# Minibinder variants against sulfurtransferase TusB

The target was the sulfurtransferase TusB from Gammaproteobacteria.

Target sequence: MLHTVNKSPLTSSCLNNCLRAIGDNDGLLLIEDGVYGADKHQGLKLKPLPSGITVYALKADVEARGLMGRLSEDVRVIDDQEFVDLVVSHNASQSWY

Starting minibinder: GEVEEEVLEKNAGPLRIIVRARRGDGDGDDDEITVRFEKDPERLSKDILYEAARELRRAQREARGNPSFEELLRIQKRAFEILEARIQ

Backbone model:
């Protein structure tokens, strides 16, 4: 399953709700204000995560917020085409609003 | 307290969308809306799989910010109808 979170953990429980449901080998995709969940200076830790979880952040959203040098380790920055490929490669996608 | 949940489900053969809304209890829990999209890649052409991904992305962009439950339902219903027409 690919999970998508669009709200900041500083203002919403969306990311926490997602992390309670996320399973082994799922993907986590941070978009819009959700990319603040990957900001190593803002406090929320993505770890520990279930095994095999890959965390992605959408490049346009990271750049718009000035976060390119501030992301937690192992967060993979992807562009819009990679986003489309990622969705195609998962049989199920769940967006958390 | 007890959580209210609303569910909308639509199926069209190899495509399924489920919109869930769960109301927060007011003590630090936010309202939660999830949109789950399922597809069977063995029953869909590559062209339709990519079109579905693009429609999902378009729906996410349209839902930017803090959309109401009704606004999310409208967006997701429209996206699903477009895809349903492509597979019939």
């Amino acid at each position: 399953m690919l999970h998508t979170v669009n709200k900041s953990p500083l203002t919403s429980s969306c990311l926490n709700n997602c992390l309670r449901a996320i399973g082994d080998n799922d993907g986590l995709l941070l978009i819009e204000d959700g990319v603040y969940g990957a900001d190593k200076h803002q406090g929320l830790k993505l770890k520990p995560l279930p095994s095999g979880i890959t965390v992605y952040a959408l490049k346009a959203d990271v750049e718009a917020r000035g976060l390119m040098g501030r992301l937690s380790e192992d967060v993979r920055v992807i562009d819009d085409q990679e986003f489309v490929d990622l969705v195609v490669s998962h049989n199920a996608s769940q967006s958390w609003y | 307290g007890e959580v209210e949940e609303e569910v909308l489900e639509k199926n069209a053969g190899p495509l399924r969308i489920i919109v869930r809304a769960r109301r927060g209890d007011g003590d630090g829990d936010d309202d939660e809306i999830t949109v789950r999209f399922e597809k069977d890649p063995e029953r869909l052409s590559k062209d339709i799989l990519y079109e579905a991904a693009r429609e999902l992305r378009r729906a996410q962009r349209e839902a930017r910010g803090n959309p109401s439950f009704e606004e999310l339902l409208r967006i997701q219903k429209r996206a699903f109808e477009i895809l349903e027409a492509r597979i019939q």

All structures and binding outcomes here were computed, and none was measured experimentally.

## Asp29Gly + Arg64Lys

Both swaps lay in binder loops: Asp29 had no steady contact, and Arg64 rested on target Glu32. Predicted binding was essentially unchanged, so the starting design remained the incumbent. Lysine kept the charge and the contact, while glycine stayed free.

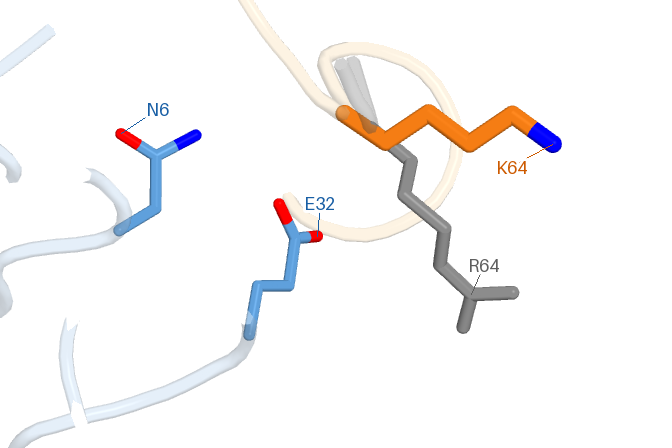
Arg64Lys beside target Asn6 and Glu32, with the old side chain gray, the new one orange and target residues blue. Throughout, dashed lines are the polar contacts of just the one model drawn; a bond that most other predictions lack is treated as absent in the text.

## Lys39Glu + Arg57Asn

Lys39, on the binder's interface strand, hydrogen-bonded to the backbone of target Val87, His90 and Asn91. Arg57, in its first helix, lay against target Phe83. The mutant was predicted to impair binding greatly. Asn57 still met Phe83, but Glu39 kept only its Asn91 contacts. A carboxylate may suit the nearby backbone carbonyls poorly, though neither swap was isolated.

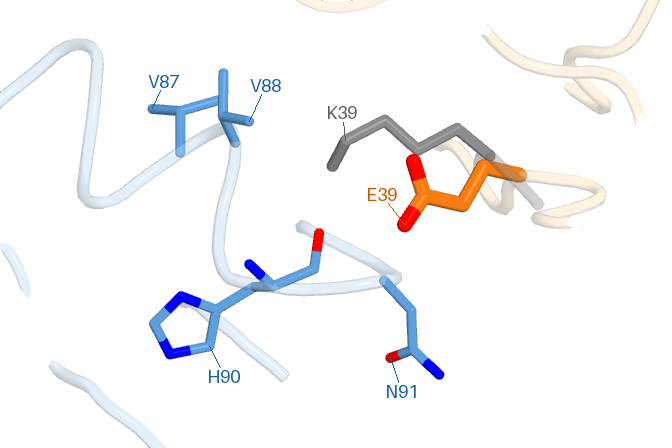
Lys39Glu with target Val87, Val88, His90 and Asn91.

## Phe37Trp + Pro41Arg

Phe37 paired through its backbone with target Ser93, and Pro41, in the following loop, touched target Asn91. This pair was predicted to improve binding and became the incumbent. Trp37 preserved the pairing, while Arg41 added hydrogen bonds to target Ser89 and Asn91. Arginine's reach and donor groups may have helped, but tryptophan could share the credit.

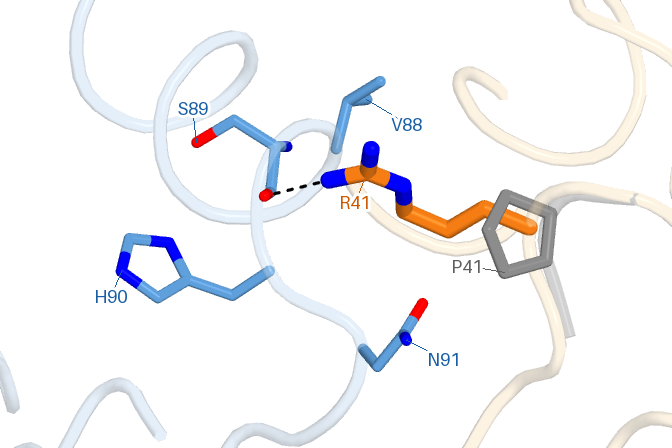
Pro41Arg with target Val88, Ser89, His90 and Asn91.

## Asp40Asn + Gln60Met + Ala63Ser + Pro67Ala

Helical Gln60 touched target Ile31 and Phe83 and hydrogen-bonded to Ser95. Binder Ala63 and Pro67 met target Tyr97, and Asp40 grazed target Asn91. Together the swaps were predicted to impair binding. Met60 reached target Thr4 but gave up the hydrogen bond, Ser63 held its contact, and Asn40 and Ala67 had none. Losing a polar partner for Ser95 may have contributed.

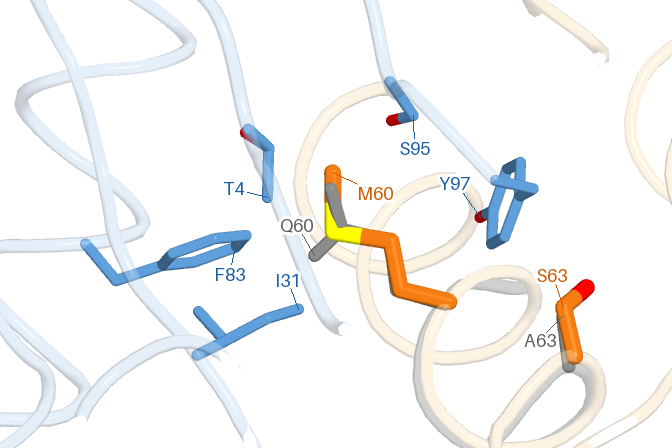
Gln60Met and Ala63Ser with target Thr4, Ile31, Phe83, Ser95 and Tyr97.

## Asp30Tyr + Arg36Leu + Lys39His + Ala53Leu

On the target, Asp30 brushed Ser13, Arg36 touched Met1 and bonded to Gln94, Lys39 bonded to three backbone sites, and helical Ala53 met Val84 and Val87. A large impairment of binding was predicted. Tyr30 was free, Leu36 made only glancing contact, and His39 lost one bond. Leu53 kept only Val87, which binder Leu56 no longer touched, suggesting disturbed helix packing.

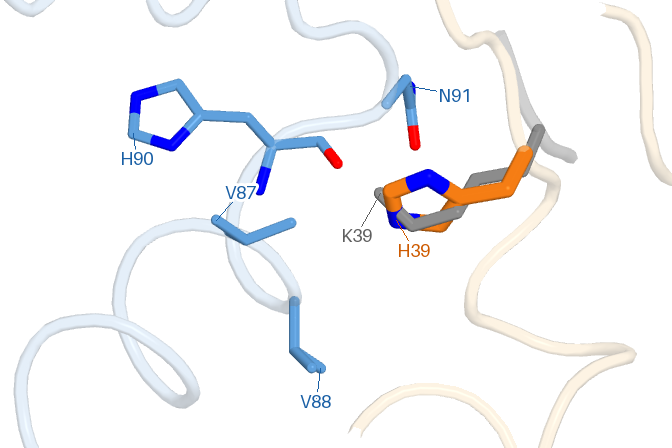
Lys39His with target Val87, Val88, His90 and Asn91.

## Val35Tyr + Leu49Asn + Leu56Met + Leu72Arg

Strand residue Val35 paired with target Ser95 and, like Leu72 in the binder's second helix, touched target Tyr97. Leu49 and Leu56 covered target Val88 and Val87, respectively. The mutant was predicted to impair binding. All four replacements kept their partners, and Asn49 added a hydrogen bond, although binder Arg41 left target Ser89. The contacts offered no clear explanation.

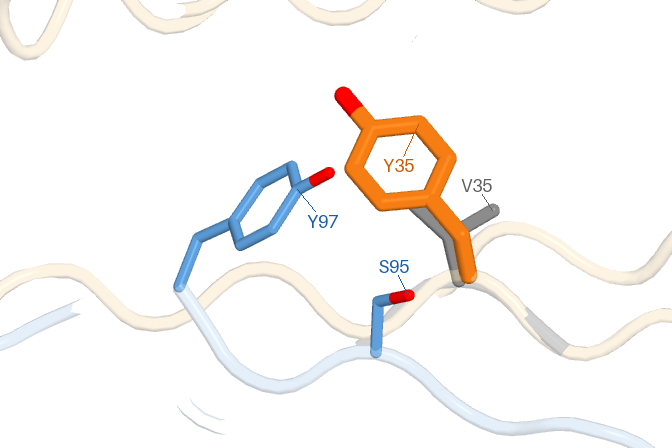
Val35Tyr with target Ser95 and Tyr97.

## Arg41Leu + Ala53Leu

Arg41 hydrogen-bonded to target Ser89 and Asn91, while Ala53 faced target Val84 and Val87. Binding was predicted to suffer greatly. Leu41 lay along the same target stretch without hydrogen bonds. Leu53 touched both valines, but binder Leu56 again lost Val87. Either lost polar anchoring or crowding could have been responsible.

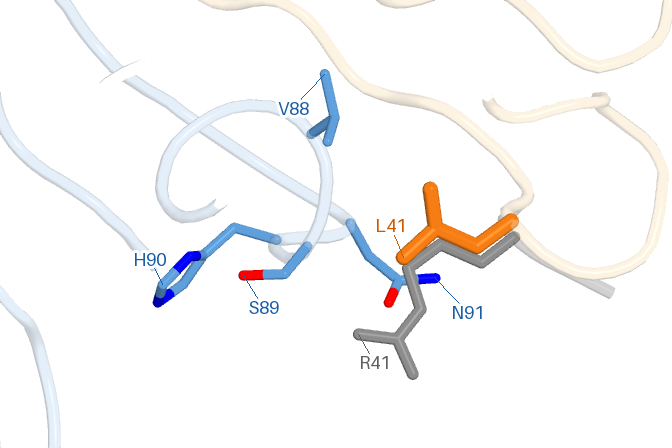
Arg41Leu with target Val88, Ser89, His90 and Asn91.

## Glu38Met + Ala53Leu + Leu56Lys + Arg64His

Ala53 and Leu56 shared target Val87, whereas Glu38 skimmed target Asn91 and Ala92, and Arg64 skimmed target Asn6 and Glu32. These swaps were predicted to impair binding severely. Met38 stayed peripheral and Leu53 retained both valines, but Lys56 and His64 had no steady partner, and binder Gln60 left target Ile31 and Phe83. Lysine probably suited this nonpolar patch poorly, and Leu53 was again a suspect.

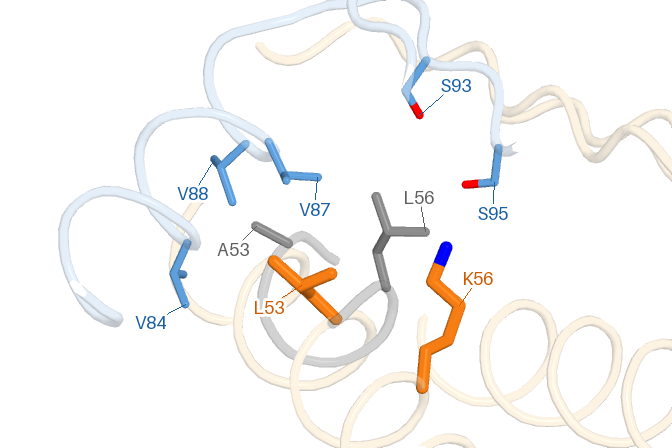
Ala53Leu and Leu56Lys with target Val84, Val87, Val88, Ser93 and Ser95.

## Glu32Leu + Glu38Thr

On the binder strand, Glu32 leaned on target Asn17 and Trp96, while Glu38 grazed target Asn91 and Ala92. Predicted binding hardly moved. Both replacements reproduced those contacts, suggesting that neither charge was needed.

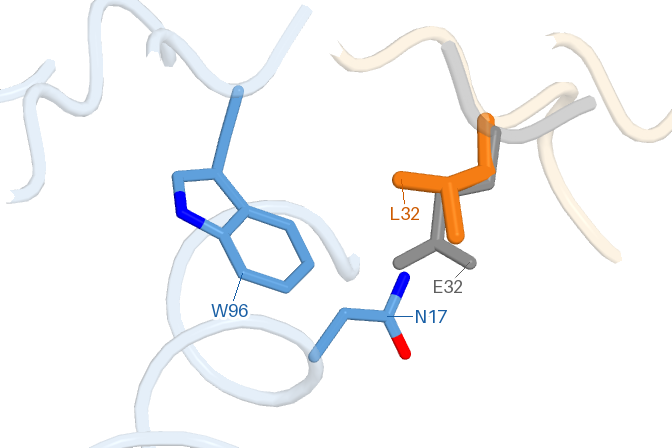
Glu32Leu with target Asn17 and Trp96.

## Glu32Gln + Ile33Gln + Val35Thr + Arg64Glu

Ile33 and Val35 paired with the backbone of target Tyr97 and Ser95. Binder Glu32 met target Trp96 and Asn17, and Arg64 lay near target Glu32. The combination was predicted to impair binding drastically. No reliable bound arrangement emerged, so new contacts could not be assigned. Losing strand-favoring Ile33 or placing Glu64 near another acid were possible causes.

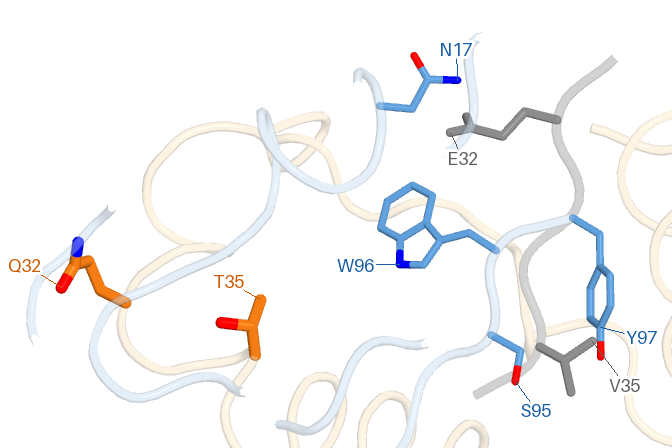
Glu32Gln and Val35Thr, overlaid on the incumbent's pose, with target Asn17, Ser95, Trp96 and Tyr97.

## Lys39Leu + Leu49Ile + Arg57Gln + Arg64Gln

Lys39 bonded to target Val87, His90 and Asn91. Leu49, Arg57 and Arg64 touched target Val88, Phe83 and, faintly, Glu32, respectively. The mutant was predicted to leave binding about level. Leu39 retained only the backbone pairing with Asn91. The other three kept their partners, and Gln57 added a bond to the backbone of target Asp80, perhaps offsetting the loss.

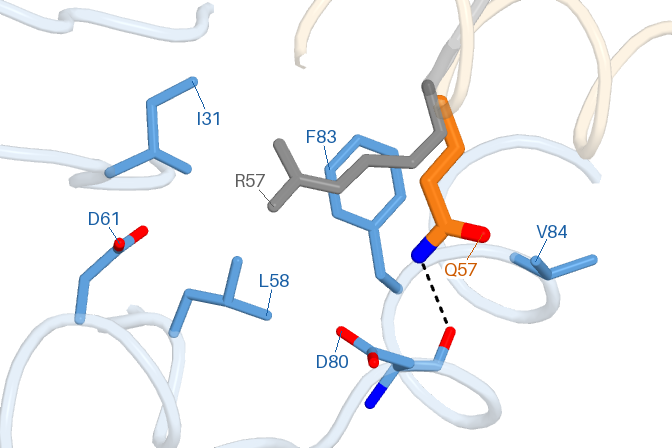
Arg57Gln with target Ile31, Leu58, Asp61, Asp80, Phe83 and Val84.

## Glu32Arg + Ala63Asn

Binder Glu32 contacted target Asn17 and Trp96, and Ala63 contacted target Tyr97. No appreciable change in binding was predicted. Arg32 kept its partners despite approaching the like-charged target Arg20. Asn63 gained a hydrogen bond to Tyr97 as binder Pro67 lost touch with it, possibly an even trade.

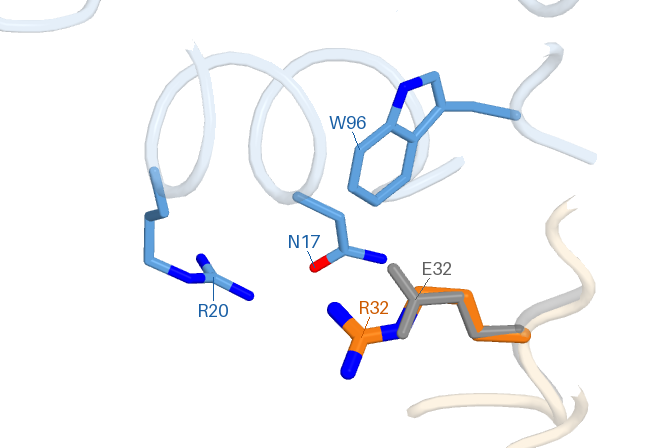
Glu32Arg with target Asn17, Arg20 and Trp96.

## Glu32Arg + Val35Ser

Binder Glu32 rested on target Asn17 and Trp96, while Val35 paired with target Ser95 and touched Tyr97. Predicted binding stayed comparable. Arg32 held its contacts, and Ser35 lost Tyr97 but kept the pairing, suggesting that the backbone mattered more here than valine's packing.

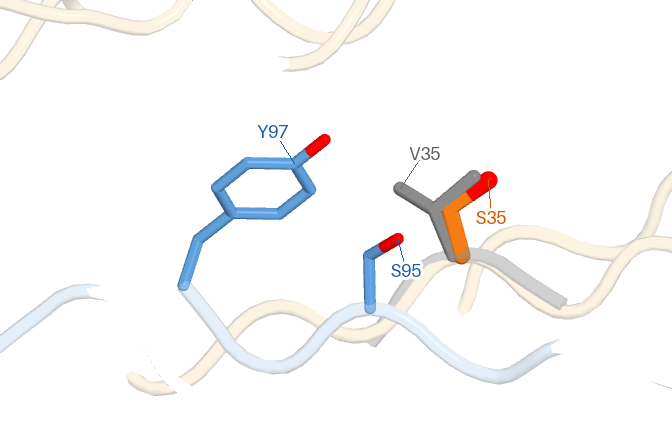
Val35Ser with target Ser95 and Tyr97.

## Asp30Glu + Thr34Ile

Asp30 brushed target Ser13, and strand residue Thr34 lay against target Gln94 and Trp96. The swaps were predicted to be neutral for binding. Glu30 remained marginal, and Ile34, also β-branched, kept both partners, so threonine's hydroxyl seemed dispensable.

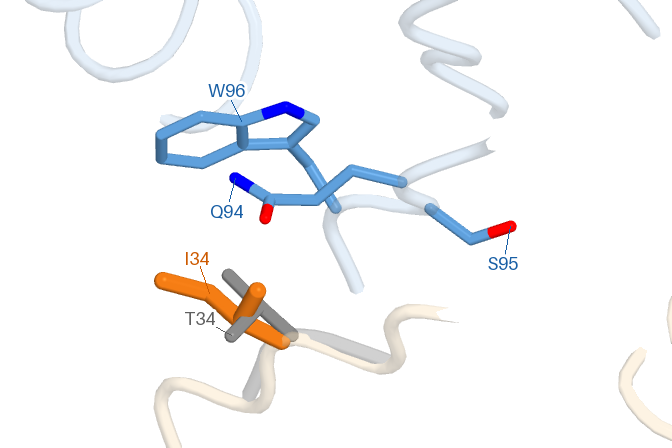
Thr34Ile with target Gln94, Ser95 and Trp96.

## Glu38Ile + Leu49Met + Leu56Tyr + Pro67Ala

Leu49, Leu56 and Pro67 touched target Val88, Val87 and Tyr97, respectively, while Glu38 skimmed target Asn91 and Ala92. Binding was predicted to match the incumbent's. Tyr56 kept Val87, reached target Phe83 and Ser93, and hydrogen-bonded to Ser95. Ile38 and Met49 changed little, and Ala67 lost contact. An aromatic ring evidently fitted at 56, though this combination brought no net gain.

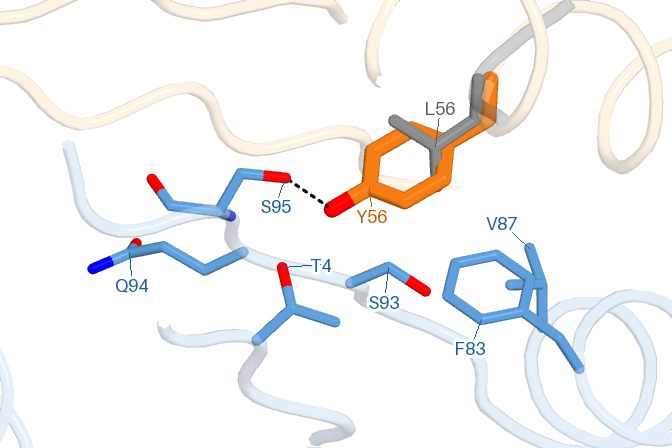
Leu56Tyr with target Thr4, Phe83, Val87, Ser93, Gln94 and Ser95.

## Arg36Lys + Leu72Ile

Arg36 lay on target Met1 and Gln94, hydrogen-bonding to the latter, and Leu72 met target Tyr97. Predicted binding was much the same. Both conservative replacements preserved the packing, and the hydrogen bond that Lys36 lost was apparently expendable.

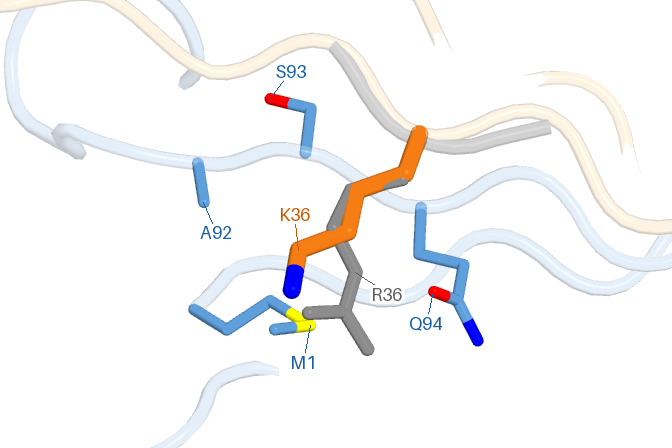
Arg36Lys with target Met1, Ala92, Ser93 and Gln94.

## Val35Pro + Tyr50Arg

Val35 paired with target Ser95. Helical Tyr50 covered target Val84 and Val88 and hydrogen-bonded to Asp85. The pair was predicted to impair binding profoundly. The complex could not be modelled with confidence. Proline lacks the backbone NH used in strand pairing and probably disrupted it, although replacing tyrosine's ring with a charge may also have hurt.

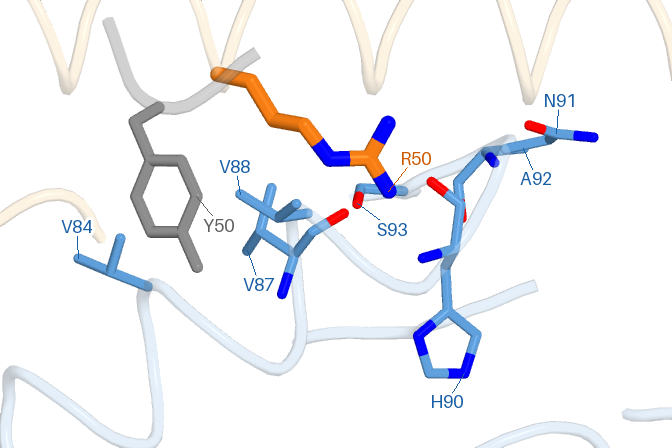
Tyr50Arg, overlaid on the incumbent's pose, with target Val84, Val87, Val88 and His90 through Ser93.

## Thr34Gln + Lys39Leu

Thr34 touched target Gln94 and Trp96, while Lys39 bonded to target Val87, His90 and Asn91. Little difference in binding was predicted. Gln34 stayed on Trp96 and hydrogen-bonded to Gln94. Leu39 again kept only the backbone pairing, further evidence that lysine's side-chain bonds were optional.

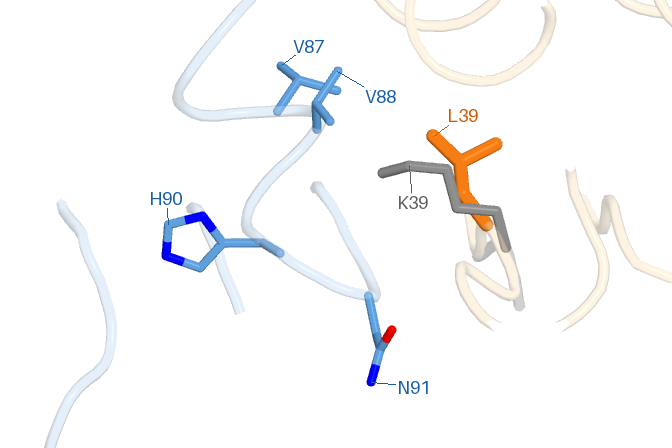
Lys39Leu with target Val87, Val88, His90 and Asn91.

## Asp29Glu + Asp30Tyr + Lys39Ile + Ala53Ile

Asp29 was free, Asp30 brushed target Ser13, Lys39 bonded to target Val87, His90 and Asn91, and Ala53 met target Val84 and Val87. This mutant was predicted to improve binding and replaced the incumbent. Glu29 and Tyr30 had no steady contacts, Ile39 only grazed Asn91, and binder Arg41 shifted onto target Val88. Ile53 touched both valines while binder Leu56 stayed on Val87. Isoleucine's shape may have fitted where leucine's did not, although no swap was isolated.

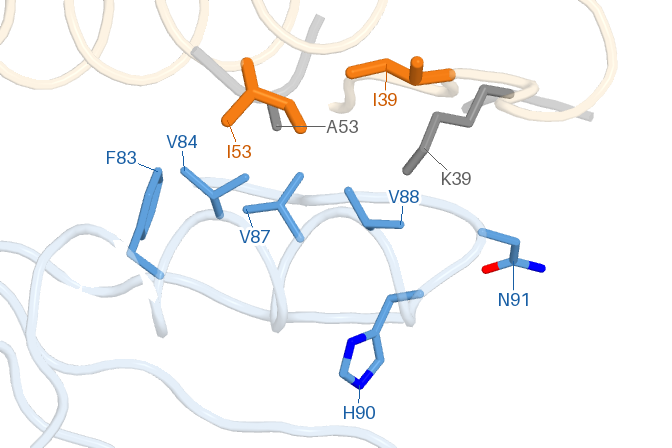
Ala53Ile and Lys39Ile with target Phe83, Val84, Val87, Val88, His90 and Asn91.

## The resulting design

The best design carried Asp29Glu + Asp30Tyr + Phe37Trp + Lys39Ile + Pro41Arg + Ala53Ile. It was predicted to improve binding greatly over the start, with a confidently modelled interface.

Final sequence: GEVEEEVLEKNAGPLRIIVRARRGDGDGEYDEITVRWEIDRERLSKDILYEAIRELRRAQREARGNPSFEELLRIQKRAFEILEARIQ

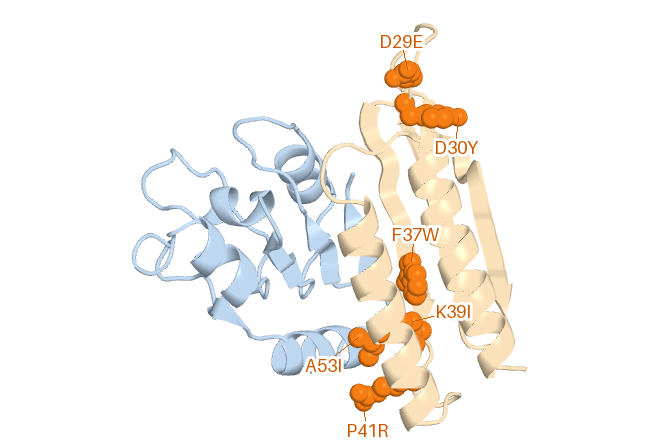
The final complex, with the target pale blue, the binder pale orange and side chains that differ from the start as orange spheres.

## What TusB asked of a binder

The predictions favored an intact strand, with the backbone of binder positions 33, 35 and 37 paired to target Tyr97, Ser95 and Ser93. Side chains at binder positions 32, 34 and 38 could vary in polarity, while 36 accommodated a long, basic residue against target Met1 and Gln94.

They also favored nonpolar cover for target Phe83, Val84 and Val87, supplied by binder Tyr50, Ile53, Leu56 and Arg57's long side chain. Binder Arg41 offered a hydrogen-bond donor to the target backbone around Val88, beside a position 39 that accepted aliphatic residues. Gln60 was worth retaining against target Ile31, as were binder Ala63 and Leu72 or Ile72 against target Tyr97.

The predictions argued against proline in the pairing strand, leucine at binder position 53, glutamate at 39 and new charges at 50 or 56. Each warning came from combined swaps, so individual blame remained an inference.